Q: Which surface does this 64-residue minibinder cover on its target, the outer-membrane lipoprotein LolB from Erwinia tasmaniensis?

Target: CGLHTQPQNPGQSPTSLQWHQHQQAVEKITHYQTRGAFAWLSERQKVYARFNWQQSAPDRYRLLLTNPLGSTELQLDQQGQVAQIVDNKGKRYVSNDAAQMISQLTGMTIPLSNLRQWMMGLPGEATDYQLDDQYRLREVNFSEEGKRWHVTYLDYHTEQNPQLPANIELQQGDQRIKLKMDSWTIK

Starting binder: MKFLTKEEFLKLMKRQIDNLEDFMKSYFGLPDGNFEKVKDDDEGKDLYQLLISMRKEYQEYANQ

Backbone model:
Amino acid sequence: CGLHTQPQNPGQSPTSLQWHQHQQAVEKITHYQTRGAFAWLSERQKVYARFNWQQSAPDRYRLLLTNPLGSTELQLDQQGQVAQIVDNKGKRYVSNDAAQMISQLTGMTIPLSNLRQWMMGLPGEATDYQLDDQYRLREVNFSEEGKRWHVTYLDYHTEQNPQLPANIELQQGDQRIKLKMDSWTIK
Amino acid sequence: MKFLTKEEFLKLMKRQIDNLEDFMKSYFGLPDGNFEKVKDDDEGKDLYQLLISMRKEYQEYANQ
């Protein structure tokens, strides 16, 4: 029912072996670094930054945000259950909830654990997603706490195996978050 | 308190310009540095004007 309302290219099936194999390959990557450009856009603001993300385990990672001129805006370190942020004045904040600290310090509310999956081309907790013709995520829809997130995968790096996202956009309400991953270093 | 020499300050300005250019190349997909392509873009016009302003300030300071 309703299939005739979607006449465009449907992409590959989420039940395909190739998608399963891709997910497994990406899930094996526990040590990685990615860096790139980020924008948080709404009618009231345009915030731009560069990011550097380094992960050595699911609960051990560092995020460095710098403004486009090169000055550090924020450094987040996750170590086990404890998160620490150092802001651009050198002030240190400690909590067991990294996403909440980011929201309080920047005003940006993001489902951080799902974002970490989505950046790597994995659906996270989402069950509503579509693949492209190459067995990679094309779109993800996810709802949590009354907020609906729409993630679009605009480009992939093809020079690595598994292939990882190069350009994604998240939309929630009137805001957009754009991430450009210039490079990935895995292992 | 440390004061920067003219040369050190120019190097700082140049580094900031280079960082902004690198951001714009990545974010707007302009690997060749054709930043004029975004001068009228809703997202890019403010960044473009900042870049032009910083280049002008660099040149004016260098010539003093």

A: It lies across several beta strands and a neighboring loop. The target's strands present small alanines, Tyr48 and charged side chains, while its loop offers Pro68 and Leu69. The binder meets them with two helices and the loop between. All structures and binding effects discussed here are computed predictions, with no measurement behind them.

Q: What comes of a round with glutamine in place of Ser26 and aspartate in place of Gly29 in the binder?

A: Predicted binding is weaker. Ser26, on the first helix, hydrogen bonds to target Asp182, while Gly29, in the loop, has no stable partner. The variant cannot be placed reliably on the target, so contacts offer no explanation. The starting design remains the baseline, which only an improvement replaces.

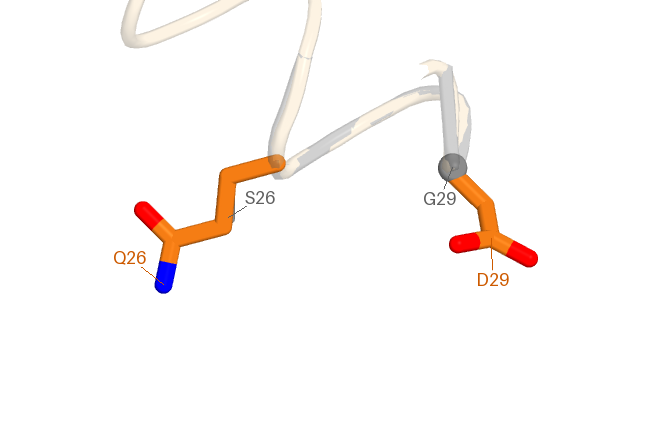
Glutamine in place of Ser26 and aspartate in place of Gly29, with the old binder overlaid on the new pose, old side chains gray, new ones orange and target residues (none near enough here) blue. The close-ups each come from a single predicted structure, whose polar contacts are dashed; the text counts only contacts that most of the models share.

Q: And arginine in place of Gln16, with methionine in place of Tyr27?

A: This pair is expected to enhance affinity, and it becomes the baseline. On the first helix, Arg16 rests against target Leu69 as glutamine did. Met27 keeps tyrosine's contacts with target Ala37, Ala39 and Lys178, but trades Tyr48 for Phe38. Binder Asp46 also gains a salt bridge to target Lys46. Flexible methionine may fit the strands better than a rigid ring, though neither substitution is tested alone.

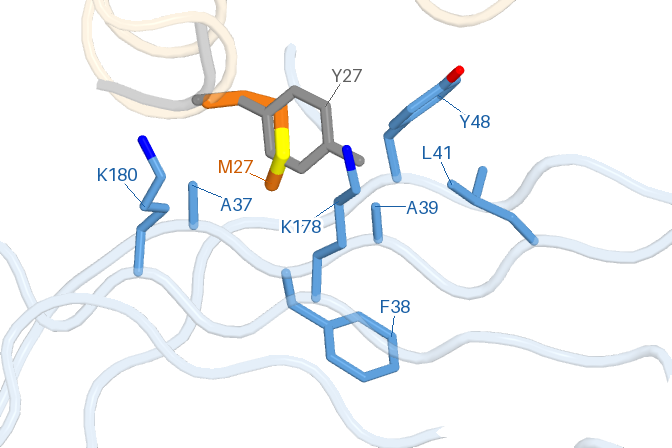
Methionine in place of Tyr27, beside target Ala37, Phe38, Ala39, Tyr48 and Lys178.

Q: What about tryptophan in place of Leu20 and aspartate in place of Ser26?

A: They are predicted to weaken binding greatly. In the baseline, Leu20 lies against target Leu69, and Ser26 hydrogen bonds to target Lys180 and Asp182. No trustworthy pose emerges for the variant, so repulsion between the two aspartates and crowding by tryptophan are only possibilities.

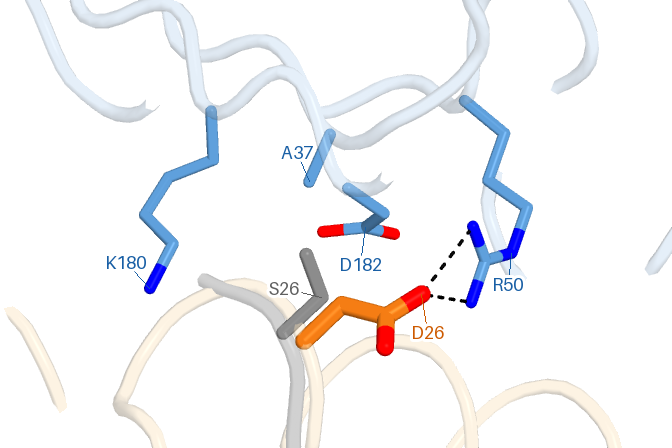
Aspartate in place of Ser26, near target Arg50, Lys180 and Asp182.

Q: How does methionine in place of Leu20 fare with tyrosine in place of Met27?

A: The combination is computed to be unfavorable. Met20 preserves the backbone hydrogen bond to target Pro68 and adds packing there. Tyr27 swaps target Phe38 for Tyr48 again, and binder Glu43 loses its contacts with target Leu41, Tyr48 and Arg176. The ring may be displacing the binder's loop.

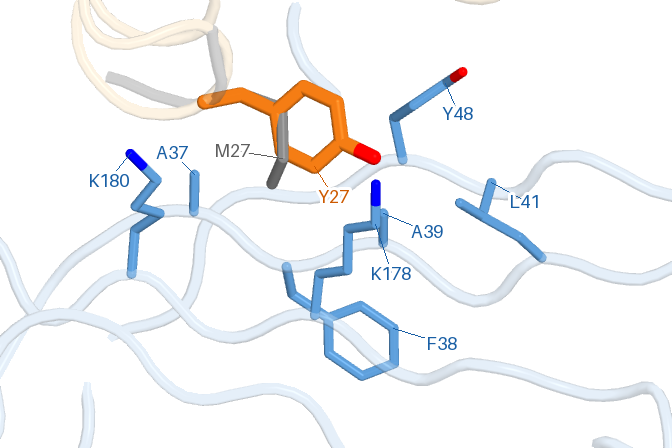
Tyrosine in place of Met27, with target Phe38, Leu41, Tyr48 and Lys178.

Q: And leucine in place of Arg16, with histidine in place of Asn19?

A: These are expected to reduce affinity. Both positions still touch target Leu69, but His19 lacks asparagine's hydrogen bond to that residue's backbone, and binder Met27 slips off target Lys178. The small amide may suit the target loop better than a ring.

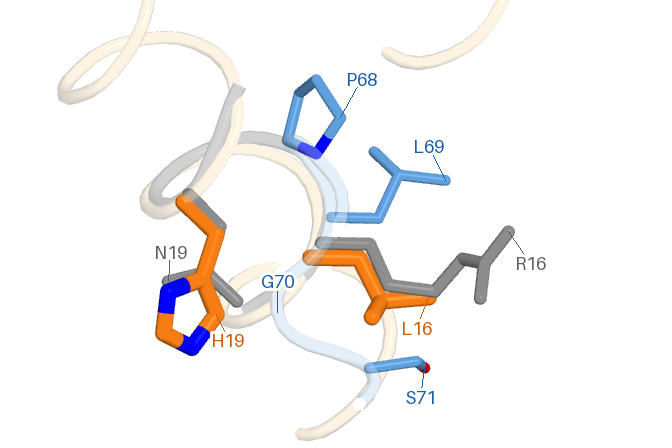
Histidine in place of Asn19 and leucine in place of Arg16, by target Pro68, Leu69 and Gly70.

Q: What follows from lysine in place of Arg15 and threonine in place of Ser26?

A: Predicted binding is essentially unchanged. Position 15 has no lasting target contact either way. Thr26 keeps the hydrogen bond to target Asp182 and reaches Ala37 and Arg50, but the backbone bond to Lys180 goes, as does binder Met27's contact with target Lys178. Gains and losses may cancel.

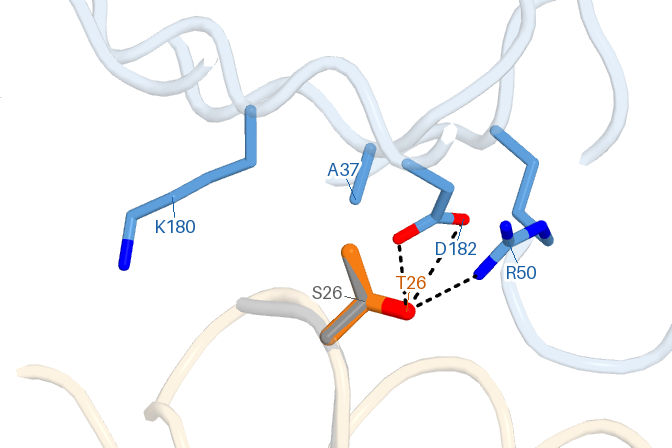
Threonine in place of Ser26, among target Ala37, Arg50, Lys180 and Asp182.

Q: How about tyrosine in place of Leu20 and phenylalanine in place of Leu50?

A: The pair is computed to be about neutral. Tyr20 adds packing against target Pro68, while Phe50, on the second helix, only grazes target Leu69, as leucine did. The binder gains hydrogen bonds to target Arg50 but loses its links to target Lys46, so the extra bulk brings no evident net benefit.

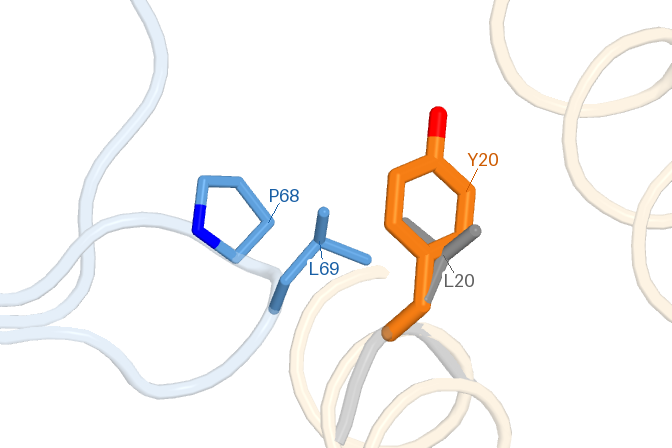
Tyrosine in place of Leu20, next to target Pro68 and Leu69.

Q: And glutamate in place of Arg16, with histidine in place of Asn19?

A: Binding is predicted to weaken. Both new residues engage target Arg50, Glu16 through a salt bridge, and the binder shifts. Positions 19 and 20 lose their hydrogen bonds to the target loop's backbone, which suggests that the new pairing does not make up for that grip.

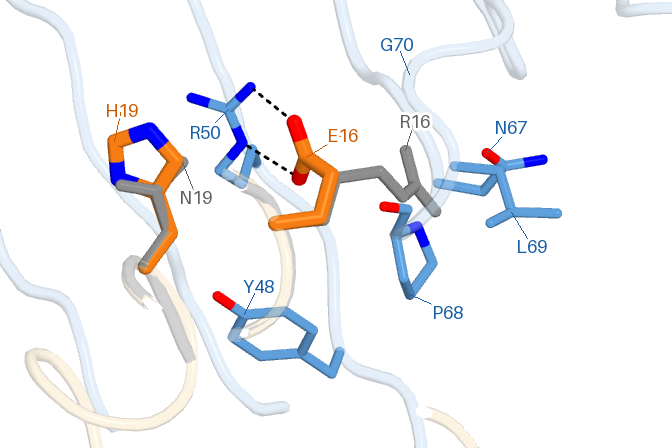
Glutamate in place of Arg16 and histidine in place of Asn19, with the old binder overlaid on the new pose, near target Arg50, Pro68 and Leu69.

Q: What does glutamate in place of Asp46 do alongside valine in place of Leu50?

A: Expected affinity stays much the same. On the second helix, Glu46 merely brushes target Lys46, where aspartate formed a salt bridge, and Val50 gives up a marginal contact with target Leu69. Neither interaction appears essential.

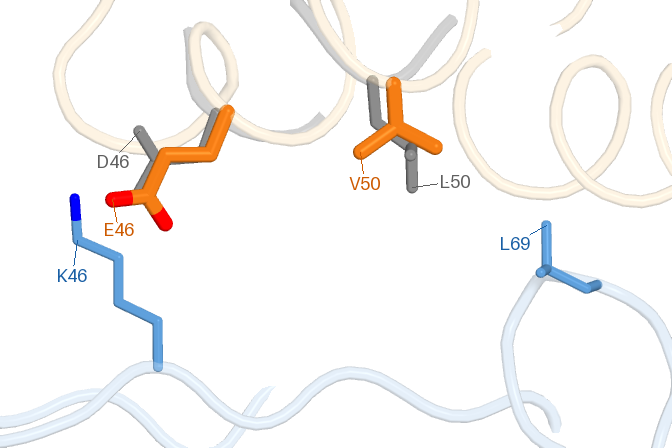
Glutamate in place of Asp46 and valine in place of Leu50, with target Lys46 and Leu69.

Q: And glutamine in place of Ser26, with aspartate in place of Glu43?

A: This round is predicted to strengthen binding, and both substitutions join the baseline. Gln26 gives up serine's backbone bond to target Lys180, but keeps the hydrogen bond to Asp182, adds one to Arg50 and lies against Gly36 and Ala37. In the binder's loop, Asp43 retains glutamate's contacts, including salt bridges to target Arg176 and Lys178. Glutamine's longer reach is a plausible cause, although the shorter acid may contribute.

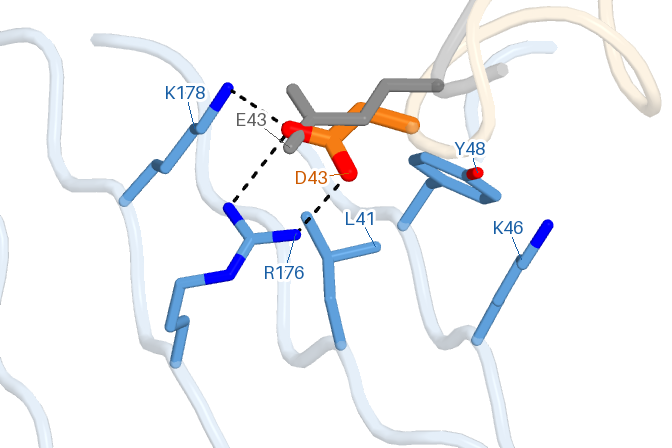
Aspartate in place of Glu43, beside target Leu41, Tyr48, Arg176 and Lys178.

Q: What happens with tyrosine in place of both Asp42 and Asp43?

A: Predicted binding is weaker. Both rings find packing around target Leu41 and Arg176, but position 42 loses its backbone bond to target Lys46, and position 43 its salt bridges. This positively charged patch seems to prefer a complementary charge to aromatic bulk.

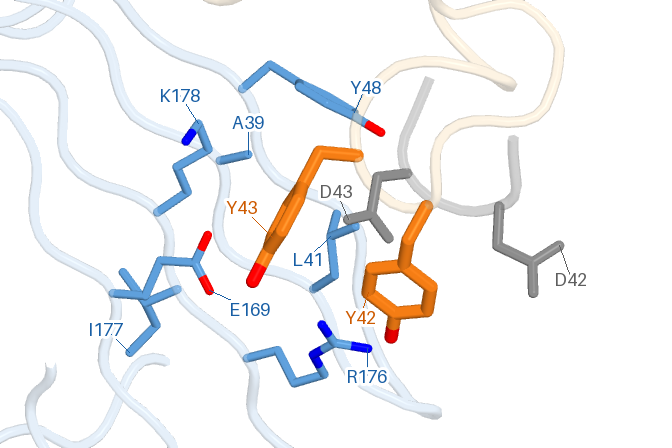
Tyrosines in place of Asp42 and Asp43, near target Ala39, Leu41, Arg176 and Lys178.

Q: And threonine in place of Gln26, with glutamate in place of Asp43?

A: Little change in affinity is expected. Thr26 no longer touches target Gly36 but still hydrogen bonds to Arg50 and Asp182, and Glu43 makes the same salt bridges as aspartate. Keeping those polar partners probably explains the tolerance.

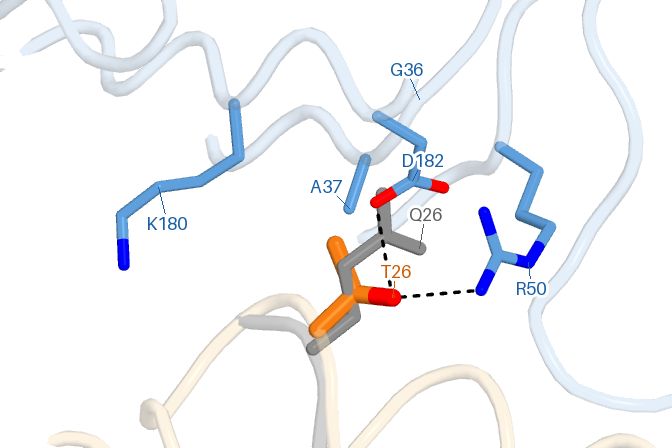
Threonine in place of Gln26, with target Gly36, Ala37, Arg50 and Asp182.

Q: What about glycine in place of Asp46 and leucine in place of Met54?

A: Computed binding holds roughly level. The salt bridge to target Lys46 disappears, along with binder Asp42's backbone bond to it, and Leu54 only skims target Leu69, where methionine packed. Again, these second-helix contacts look dispensable.

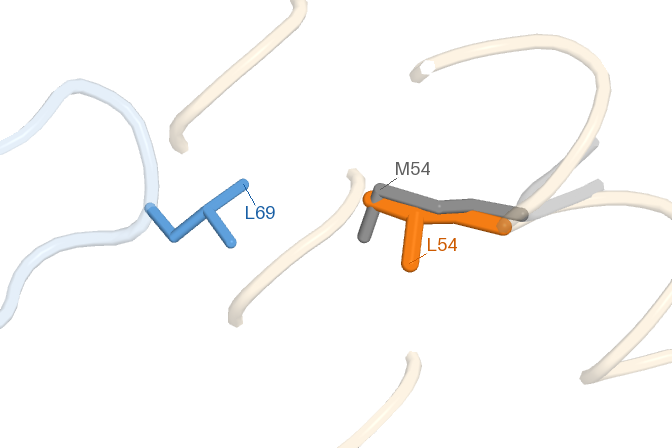
Leucine in place of Met54, near target Leu69.

Q: How does tryptophan in place of Phe23 fare with methionine in place of Asp43?

A: The pair is expected to reduce affinity sharply. On the first helix, Trp23 keeps phenylalanine's packing partners and adds a hydrogen bond to the backbone of target Ala49. Met43 still touches the target but cannot form salt bridges with its Arg176 and Lys178, and binder Met27 loses target Ala39. The missing charge, crowding by the larger ring, or both could be responsible.

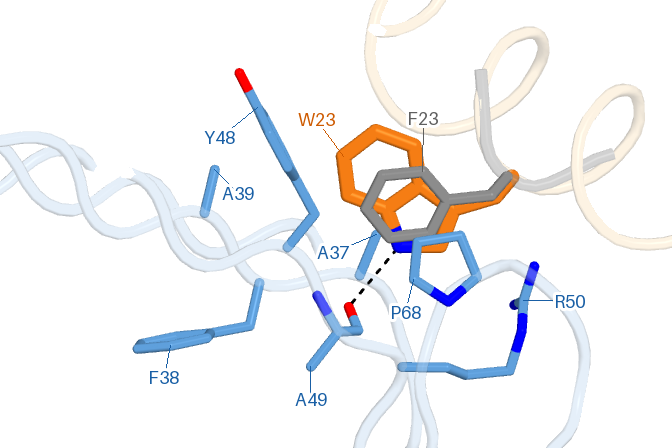
Tryptophan in place of Phe23, among target Ala37, Tyr48, Ala49, Arg50 and Pro68.

Q: And tryptophan in place of Asp22, with tyrosine in place of Met27?

A: That is computed to be strongly unfavorable. In the baseline, Asp22 scarcely reaches target Arg50, while Met27 lies across target Ala37, Phe38 and Ala39. The variant's placement is too uncertain to interpret. Tyrosine at 27 also features in an earlier setback, but each time it has a companion substitution.

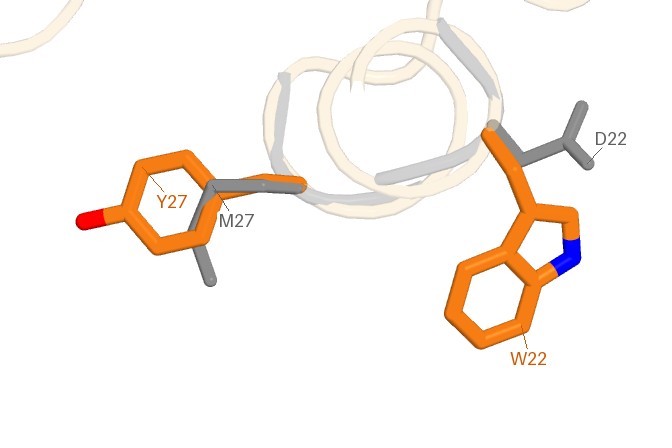
Tyrosine in place of Met27 and tryptophan in place of Asp22, with the old binder overlaid on the new pose and no target residue near enough to draw.

Q: What comes of glutamate in place of Asp43 and arginine in place of Gln49?

A: Together they are predicted to weaken binding. Glu43 keeps aspartate's contacts, and position 49, on the second helix, makes no persistent contact before or after. Binder Asp42 and Asp46 lose their links to target Lys46, but other rounds tolerate that, so the contacts leave this result unexplained.

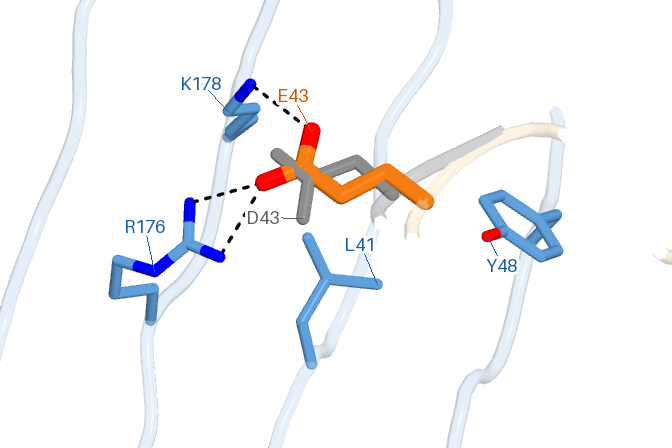
Glutamate in place of Asp43, by target Leu41, Tyr48, Arg176 and Lys178.

Q: And glutamate in place of Asn19, with glutamine in place of Asp42?

A: These are expected to reduce affinity. Gln42 preserves the backbone bond to target Lys46. Glu19 gains a salt bridge to target Arg50 but forfeits the hydrogen bond to the backbone of Leu69. Both histidine variants lose that bond too, which suggests that it matters.

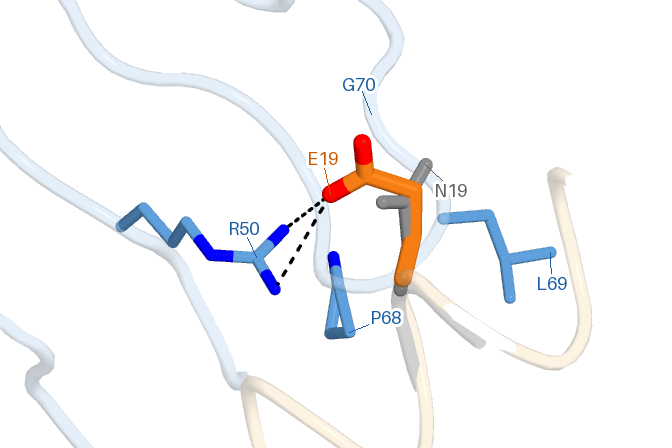
Glutamate in place of Asn19, beside target Arg50, Pro68, Leu69 and Gly70.

Q: What about tyrosine in place of Phe23 and aspartate in place of Gly29?

A: Predicted binding is stronger, and this becomes the baseline. Tyr23 keeps the ring's contacts with target Ala37, Tyr48, Ala49 and Pro68, drops Arg50, and adds a hydrogen bond to the backbone of Phe38. Asp29 forms a salt bridge with target Lys180, which glycine hardly touched. Either new interaction could help. Gln26 and Asp29, computed to be unfavorable together in the starting design, now coexist, so their effect seems to depend on the surrounding sequence.

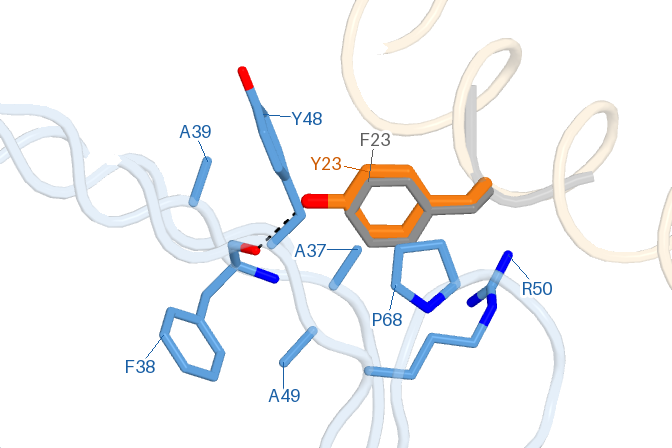
Tyrosine in place of Phe23, with target Ala37, Phe38, Tyr48, Ala49 and Pro68.

Q: And valine in place of Leu12, with asparagine in place of Asp22?

A: No appreciable change in binding is predicted. Position 12, on the first helix, stays off the interface, and Asn22 loses a backbone hydrogen bond to target Arg50, apparently at little cost.

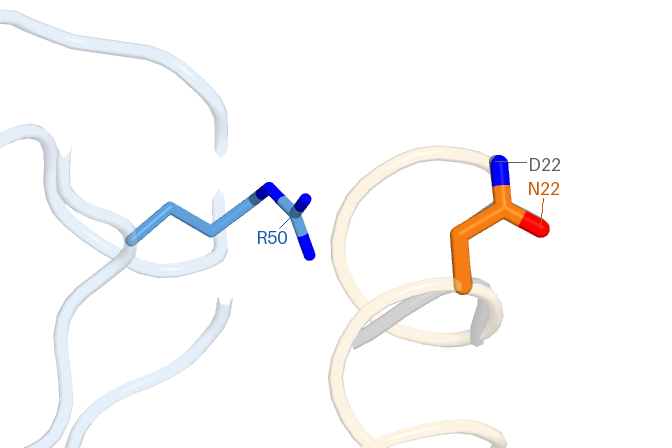
Asparagine in place of Asp22, near target Arg50.

Q: Which design comes out best overall?

A: The current baseline, whose predicted binding is far stronger than the starting design's, with a confidently modelled interface. It carries arginine in place of Gln16, tyrosine in place of Phe23, glutamine in place of Ser26, methionine in place of Tyr27, aspartate in place of Gly29 and aspartate in place of Glu43.

Final binder: MKFLTKEEFLKLMKRRIDNLEDYMKQMFDLPDGNFEKVKDDDDGKDLYQLLISMRKEYQEYANQ

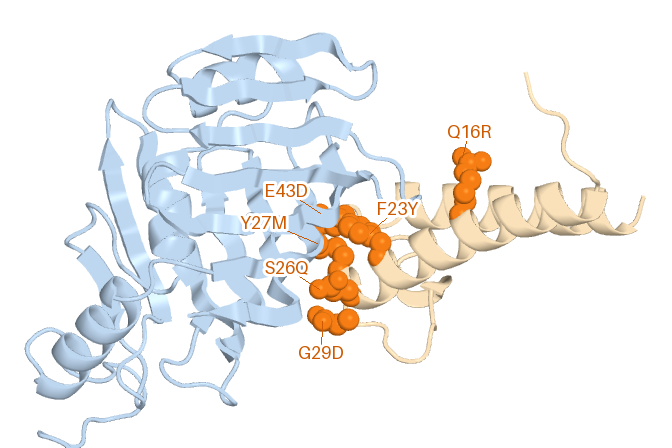
The whole final complex, with the target pale blue, the binder pale orange and side chains that differ from the start as orange spheres.

Q: What does this target want from a binder?

A: The predictions favor a first helix that holds both the target's loop and its strands. At the loop, that means Asn19 bonding to the backbone of target Leu69, with Leu20 packed alongside. Over the strands, they favor tyrosine at 23, flexible methionine at 27, and a neutral hydrogen-bonding residue at 26, glutamine or threonine, to bridge target Arg50 and Asp182. In the binder's loop they favor acids: aspartate at 29 for target Lys180, and aspartate, or in some settings glutamate, at 43 for target Arg176 and Lys178. Binder positions 46, 50 and 54 look more forgiving.

The predictions argue against replacing Asn19, removing the charge at 43, restoring tyrosine at 27, or putting aspartate at 26 or tryptophan at 20, 22 or 23. Since the substitutions all come in pairs, each preference at a single position is an inference.